# Substitutions at the interface between a minibinder and ribonuclease HI

The target was a ribonuclease HI family protein from Oscillatoriales, and the sequence used may cover only one of its domains. The binder was a 64-residue miniprotein. All structures and binding outcomes described here were computed, and none was measured in an experiment.

Target sequence: MHVTIYSDGASRKNPGPAGAGAVLVDEEGNVLEELAKYLGIATNNQAEYQGAILGLEKALEMGVKRVKLRADSQLMIRQIRGEYRVKNPALKPLYDRVMMLLSRFEGYDPPEHIRREQNREADAQANRAIDEYERDRQEAS

Starting design: MRIEIVEDTEKYREVLETFKSKKDFYAYIKEHVGHKELRKEMRDAIKNGKNFDDDGLVVYLYEN

Backbone model:
């Protein structure tokens, strides 16, 4: 089974309340999973990486054999492709985790940068994670 | 003079690195930008006094 993972991260400040989102799509265009995870306080770049991790972990759990990661962070995509070095110590463990997860598949296509307009569903999941957390917190106070 | 490598997207802006000279910038990209074509484009733009935009991964040149 070959799955495309659309991932995104959002932070309401940089750093601030953050969310990770991922959408897994099969070769026929069917949505297999829509994933959202509240991250606490994080930067935009940390959230982007967490979105990729969220999607990759789910794909492995599902027994997916081959993946293609798509995201709208050019920095992250360049870093995962080995085209830009990861210097930030806060990102290095996240980068290492992505590379470890990718190595567990039978194969993967080169990660691809896509425009924000092509990543709306993953963006919506990342924002939903934050919105639901903020709503629950306001109701509890 | 100042050169900045910046994530400058519609969603956010984050300065990644700052340099006070072209020489320091060239040394940095030689070490940290492994993709030869991307590195050449960054170098050529700055050499010619221009900014470079790699779809939200941007190099800004500020001259005195």
């Amino acid at each position: 089974m070959h799955v495309t993972i659309y991932s995104d991260g959002a932070s309401r400040k940089n750093p601030g309340p953050a969310g990770a989102g991922a959408v897994l799509v099969d070769e026929e265009g069917n949505v297999l999973e829509e994933l959202a995870k509240y991250l606490g306080i994080a930067t935009n770049n940390q959230a982007e990486y967490q979105g990729a991790i969220l999607g990759l972990e789910k794909a492995l759990e599902m027994g997916v054999k081959r993946v293609k990661l798509r995201a709208d962070s050019q920095l992250m995509i360049r870093q995962i492709r080995g085209e830009y070095r990861v210097k930030n110590p806060a990102l290095k463990p996240l980068y290492d985790r992505v590379m470890m997860l990718l190595s567990r598949f039978e194969g993967y296509d080169p990660p691809e940068h896509i425009r924000r307009e092509q990543n709306r569903e993953a963006d919506a999941q990342a924002n939903r994670a934050i919105d639901e957390y903020e709503r629950d917190r306001q109701e509890a106070s | 003079m100042r050169i900045e490598i910046v994530e400058d997207t519609e969603k956010y802006r984050e300065v990644l690195e700052t340099f006070k000279s072209k020489k320091d910038f060239y040394a940095y990209i030689k070490e940290h930008v492994g993709h030869k074509e991307l590195r050449k484009e960054m170098r050529d733009a700055i050499k010619n006094g221009k900014n470079f935009d790699d779809d939200g991964l941007v190099v800004y040149l500020y001259e005195n």

In the starting model, the binder's first two strands lay against target residues Asn14, Asn44, Asn45 and Leu75. From the loop between these strands, Lys11 reached toward the target's Asp8, Glu48 and Asp72. The end of the binder's first helix and the loop after it ran alongside target residues Glu83 to Arg85, while its second helix and later strands met Gln74, Arg78, Tyr84 and His113. Each step was made on the best design up to that point, called the current lead, and compared with it.

## The strands near target Asn45, Gln74 and Leu75

Step 1 introduced L16P, and predicted binding was greatly reduced. Binder Leu16, in the second strand, had packed against target Leu75, whereas the variant could not be placed on the target with confidence. Proline lacks a backbone NH and fits poorly in most strand positions, so it probably disturbed the strand as well as removing a hydrophobic contact. The starting design remained the current lead.

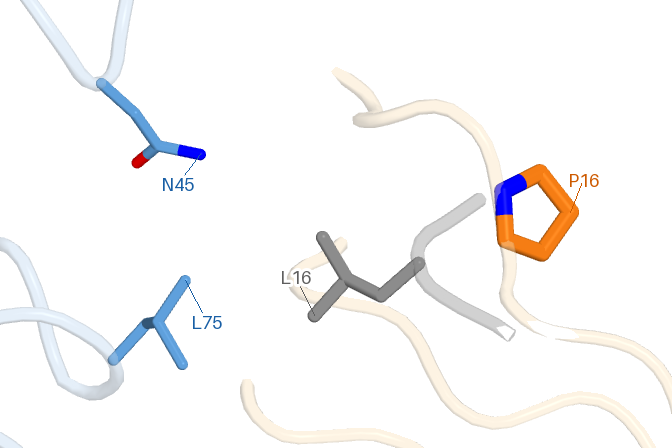
L16P near target Asn45 and Leu75, with the variant laid onto the earlier design's pose, the old side chain in gray, the new one in orange and target residues in blue. These views use one predicted model apiece and draw its polar contacts as dashes; the discussion ignores those that don't recur across predictions.

With E7Q, in step 2, computed binding went up. Glu7, in the binder's first strand, had hydrogen-bonded to target Asn45 and rested on Leu75, and glutamine did both as well. The contacts therefore did not explain the gain, although a neutral amide of the same length may be easier to bury beside a leucine than a carboxylate. E7Q was carried forward.

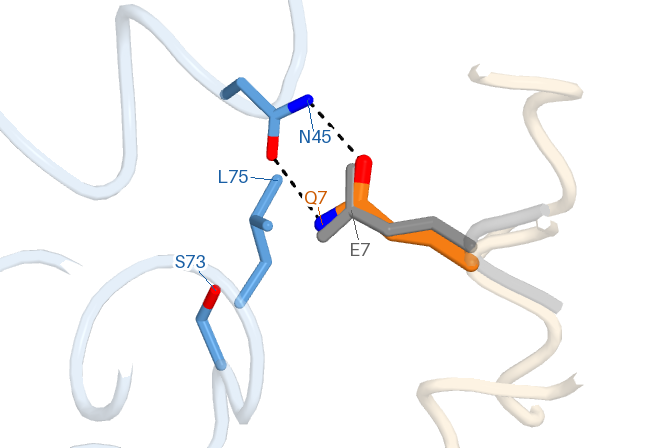
E7Q with target Asn45, Ser73 and Leu75.

Step 3 combined E14S + D54Y and came out far behind in the prediction. In the current lead, binder Glu14 hydrogen-bonded to target Asn14. Asp54, in the third strand, packed against and hydrogen-bonded to target Gln74 and formed a salt bridge with Arg78. The variant had no reliable docked arrangement. A bulky, neutral tyrosine cannot make that salt bridge, which is one plausible cause, but the effects of the two substitutions could not be separated. Both were discarded.

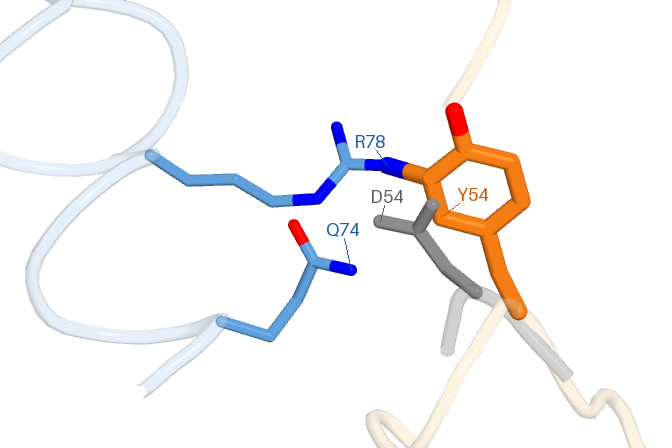
D54Y with target Gln74 and Arg78.

## The acidic cluster and the target's Arg78 to Lys87 segment

In step 4, K11E made the modelled interaction much weaker. Binder Lys11 had formed salt bridges with target Asp8, Glu48 and Asp72 while packing against Arg116. Glutamate still lay against Arg116 and now paired with its charge, but it lost the bridges to the acidic cluster and sat near another negative residue, target Asp123. The new ion pair apparently could not make up for the missing positive charge among the carboxylates, and lysine was retained.

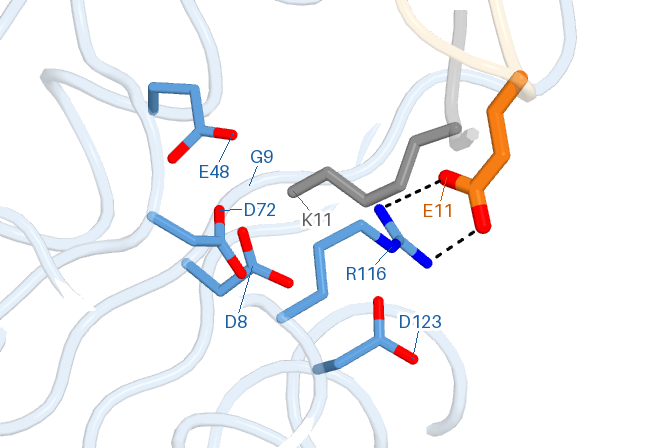
K11E among target Asp8, Glu48, Asp72, Arg116 and Asp123.

Computed binding fell sharply with L57T in step 5. Leu57, in the binder's fourth strand, packed against target Gln74 and Tyr84 in the current lead, and the threonine variant yielded no trustworthy model of the complex. Threonine is shorter and more polar, so it probably could not supply the nonpolar surface that leucine presented to the tyrosine ring. The substitution was dropped.

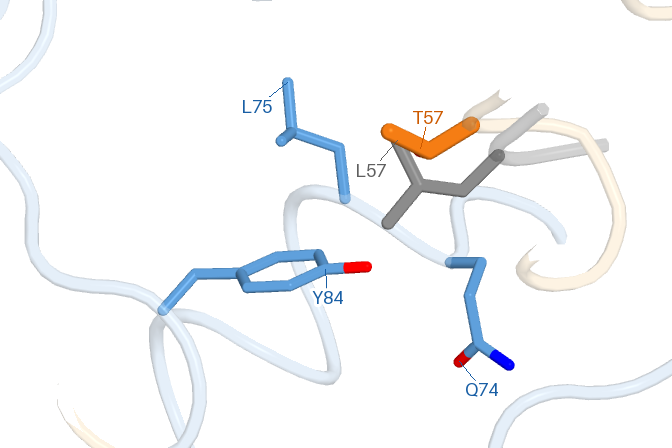
L57T with target Gln74, Leu75 and Tyr84.

Step 6 tested Y28W, which greatly reduced predicted binding. Tyr28, in the binder's first helix, had only grazed target Tyr84 and Lys87, whereas tryptophan packed against Tyr84. This added contact did not account for the result. The larger ring may have shifted the helix or crowded its neighbours, and Tyr28 stayed in place.

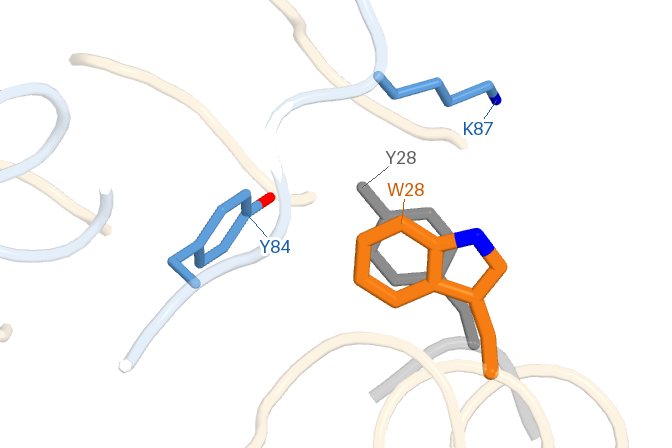
Y28W beside target Tyr84 and Lys87.

The variant of step 7, E17P, finished far behind the current lead in the prediction. Binder Glu17, in the second strand, had made a salt bridge with target Lys87, and with proline there the binder's position became uncertain. Loss of the charge and distortion of the strand could both have contributed, the latter in keeping with the proline at position 16. It was not kept.

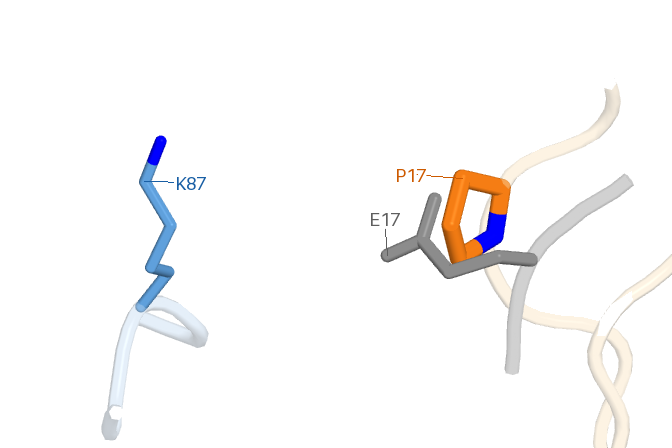
E17P with target Lys87.

For L38F, in step 8, the modelled interaction got weaker. Leu38, in the binder's second helix, packed against target Arg78, as did the phenylalanine that replaced it. Aromatic rings often stack well on arginine, and the contacts offered no clear reason for the decline. The broader, more rigid ring may simply have fitted this space less well, and leucine was retained.

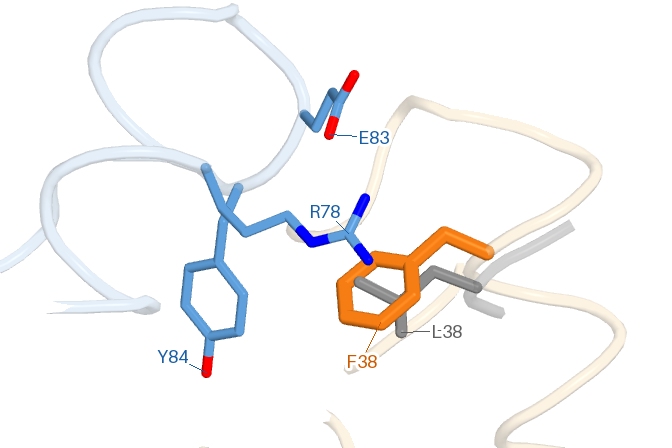
L38F with target Arg78, Glu83 and Tyr84.

Step 9 returned to binder position 11 with K11S, and computed binding dropped steeply. Serine made none of lysine's salt bridges to target Asp8, Glu48 and Asp72, and it only brushed Arg116. The hydrogen bond from binder Glu14 to target Asn14 also disappeared. Since a neutral residue fared badly here, as an acidic one had, charge repulsion alone could not explain both results. The site seemed to need a long, positive side chain, and Lys11 was kept.

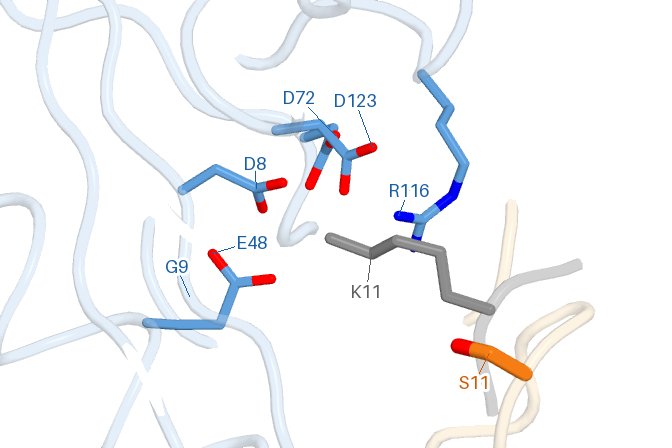
K11S among target Asp8, Glu48, Asp72, Arg116 and Asp123.

In step 10, Q7S + H32N reduced predicted binding. Serine at binder position 7 scarcely reached target Asn45 and Leu75, both of which glutamine had engaged. Asn32, at the end of the first helix, preserved histidine's packing and main-chain hydrogen bond with target Arg85. Elsewhere, binder Glu14 gained a hydrogen bond to target Asn45, and binder Glu17 lost its salt bridge with Lys87. The contacts pointed toward the shortened side chain at position 7, but neither substitution was tested alone, and neither was adopted.

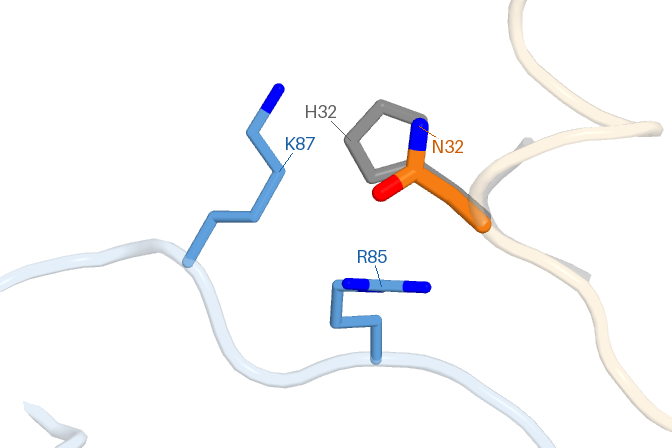
H32N with target Arg85 and Lys87.

## The binder loops facing target His113, Glu83 and Glu117

D55K, in step 11, came out ahead in the prediction. Asp55, in the loop after the binder's third strand, had packed against target His113. Lysine kept that contact and also lay against Gln74. No new salt bridge appeared, so the benefit may have come from the long aliphatic stem covering more of the target, although the change of charge could also have mattered. D55K joined E7Q in the current lead.

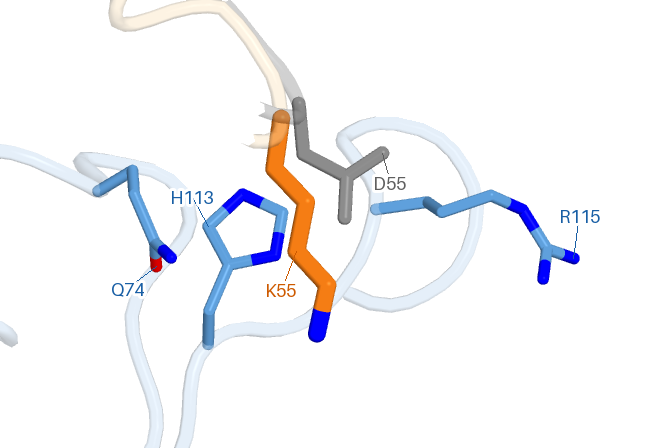
D55K with target Gln74, His113 and Arg115.

Step 12 paired E14T + G34L, and the modelled interaction got stronger. Thr14, in the binder's second strand, maintained the hydrogen bond to target Asn14. Leu34 kept the main-chain hydrogen bond that glycine had made with target Glu83 and added side-chain packing against it. Binder His35 also gained a backbone hydrogen bond to Glu83 and binder Leu57 came against target Leu75, while binder Glu31 lost its salt bridge with Arg85. Threonine's preference for strands and the closer fit of the loop were both plausible contributors, and neither could be credited separately. Both substitutions were carried forward.

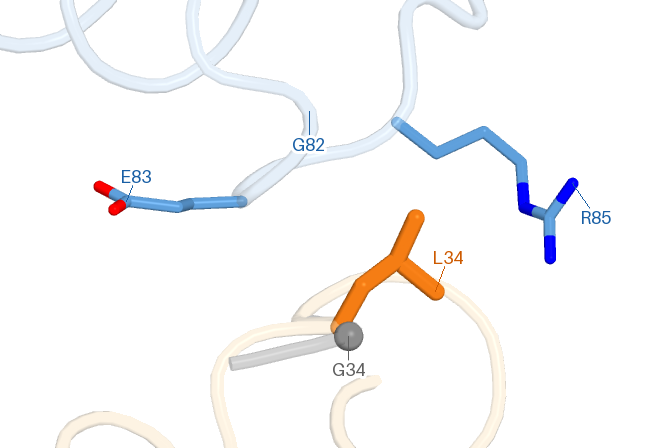
G34L with target Gly82, Glu83 and Arg85.

Predicted binding was essentially unchanged by E10R in step 13. Glu10, in the binder's first loop, had sat near the like-charged target Glu117. Arginine turned this into a salt bridge but came close to the positive target Arg116. Trading one repulsion for another may have left little net effect, so the current lead kept Glu10.

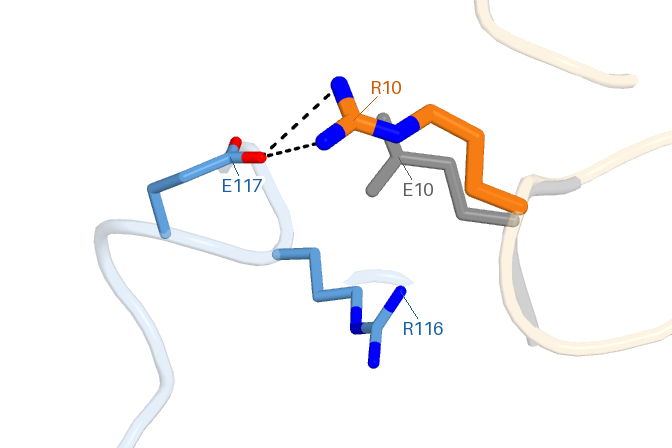
E10R beside target Arg116 and Glu117.

Step 14, V33I + H35D, came out about level in the prediction. In the loop after the binder's first helix, Ile33 packed against target Tyr84 as valine had. Asp35 retained histidine's packing and backbone hydrogen bond with target Glu83, though it placed a negative charge beside that residue, and binder Leu34 gained contact with target Arg85. The loop's reliance on main-chain bonding may explain this tolerance, although opposing effects could also have cancelled. The pair was not adopted.

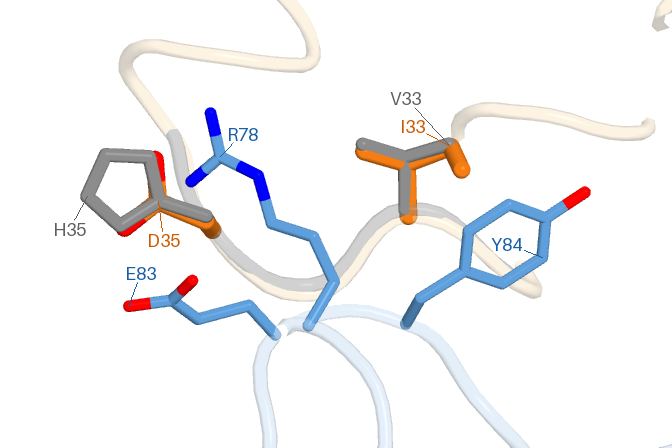
V33I + H35D with target Arg78, Glu83 and Tyr84.

With L34M in step 15, computed binding held roughly steady. Methionine reproduced leucine's backbone hydrogen bond and packing with target Glu83 and extended to Arg85. The extra contact brought no evident benefit, suggesting that either nonpolar side chain served about equally well. Leu34 remained in the current lead.

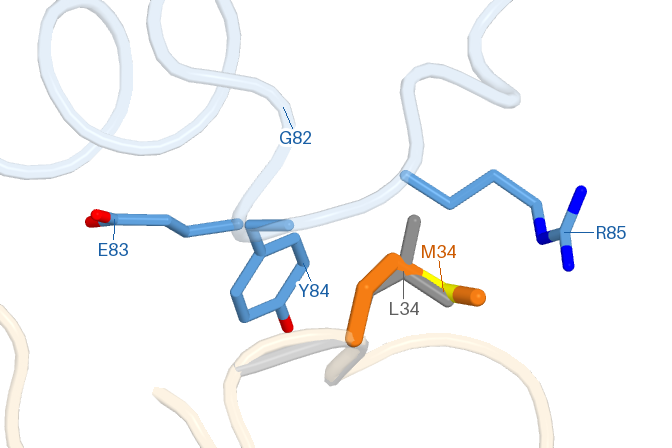
L34M with target Gly82, Glu83, Tyr84 and Arg85.

## The first strand and its adjoining loop

In step 16, Q7N + E10D lowered computed binding. Binder Asn7 still hydrogen-bonded to target Asn45 but no longer packed against Leu75, and Asp10 remained near the like-charged target Glu117. Binder Tyr12 gained a hydrogen bond to target Glu48, while binder Leu57 lost contact with Leu75. As in step 10, a shorter residue at position 7 coincided with poorer packing on Leu75, though a second substitution again prevented firm attribution. The pair was discarded.

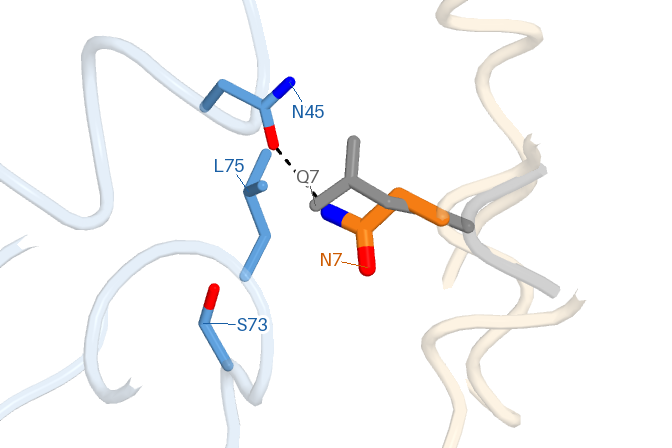
Q7N with target Asn45, Ser73 and Leu75.

## The complex as a whole

The best design was the one reached in step 12, carrying E7Q + E14T + G34L + D55K. Its predicted binding was greatly improved over that of the starting design, and its interface was modelled with confidence.

Final design: MRIEIVQDTEKYRTVLETFKSKKDFYAYIKEHVLHKELRKEMRDAIKNGKNFDDKGLVVYLYEN

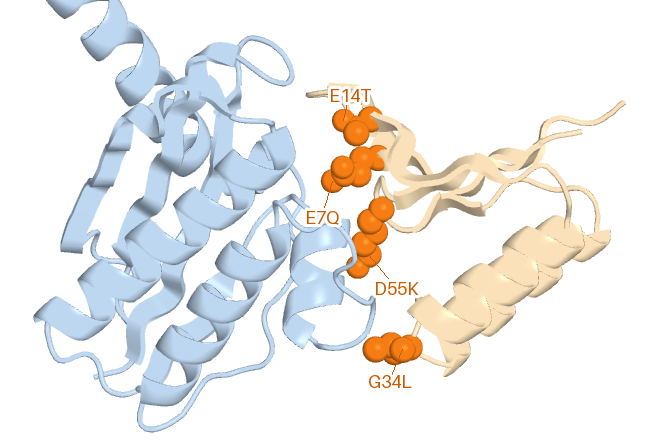
The whole final complex, with the target in pale blue, the binder in pale orange and the side chains that differ from the start as orange spheres.

The predictions favored a long, positive side chain at binder position 11, where lysine met target Asp8, Glu48 and Asp72. Around target Asn45, Leu75 and Tyr84, they favored glutamine at position 7, neutral and long enough to both hydrogen-bond and pack, together with leucines at 16 and 57. Lysine was preferred to aspartate at position 55, against target Gln74 and His113. The best model also paired binder Asp54 with target Arg78 and binder Glu17 with Lys87, although the value of those charges was not isolated.

Along target Glu83 to Arg85, the favored arrangement was backbone hydrogen bonding from binder residues 32, 34 and 35, with leucine or methionine at 34. That leucine was gained together with Thr14, which faced target Asn14. Positions 10, 33 and 35 appeared more permissive. The predictions argued against an acidic or small neutral residue at 11, proline at 16 or 17, threonine at 57, and the larger rings of tryptophan at 28 and phenylalanine at 38. Less certainly, because the evidence came from paired substitutions, they also disfavored shortening residue 7 or placing tyrosine at 54.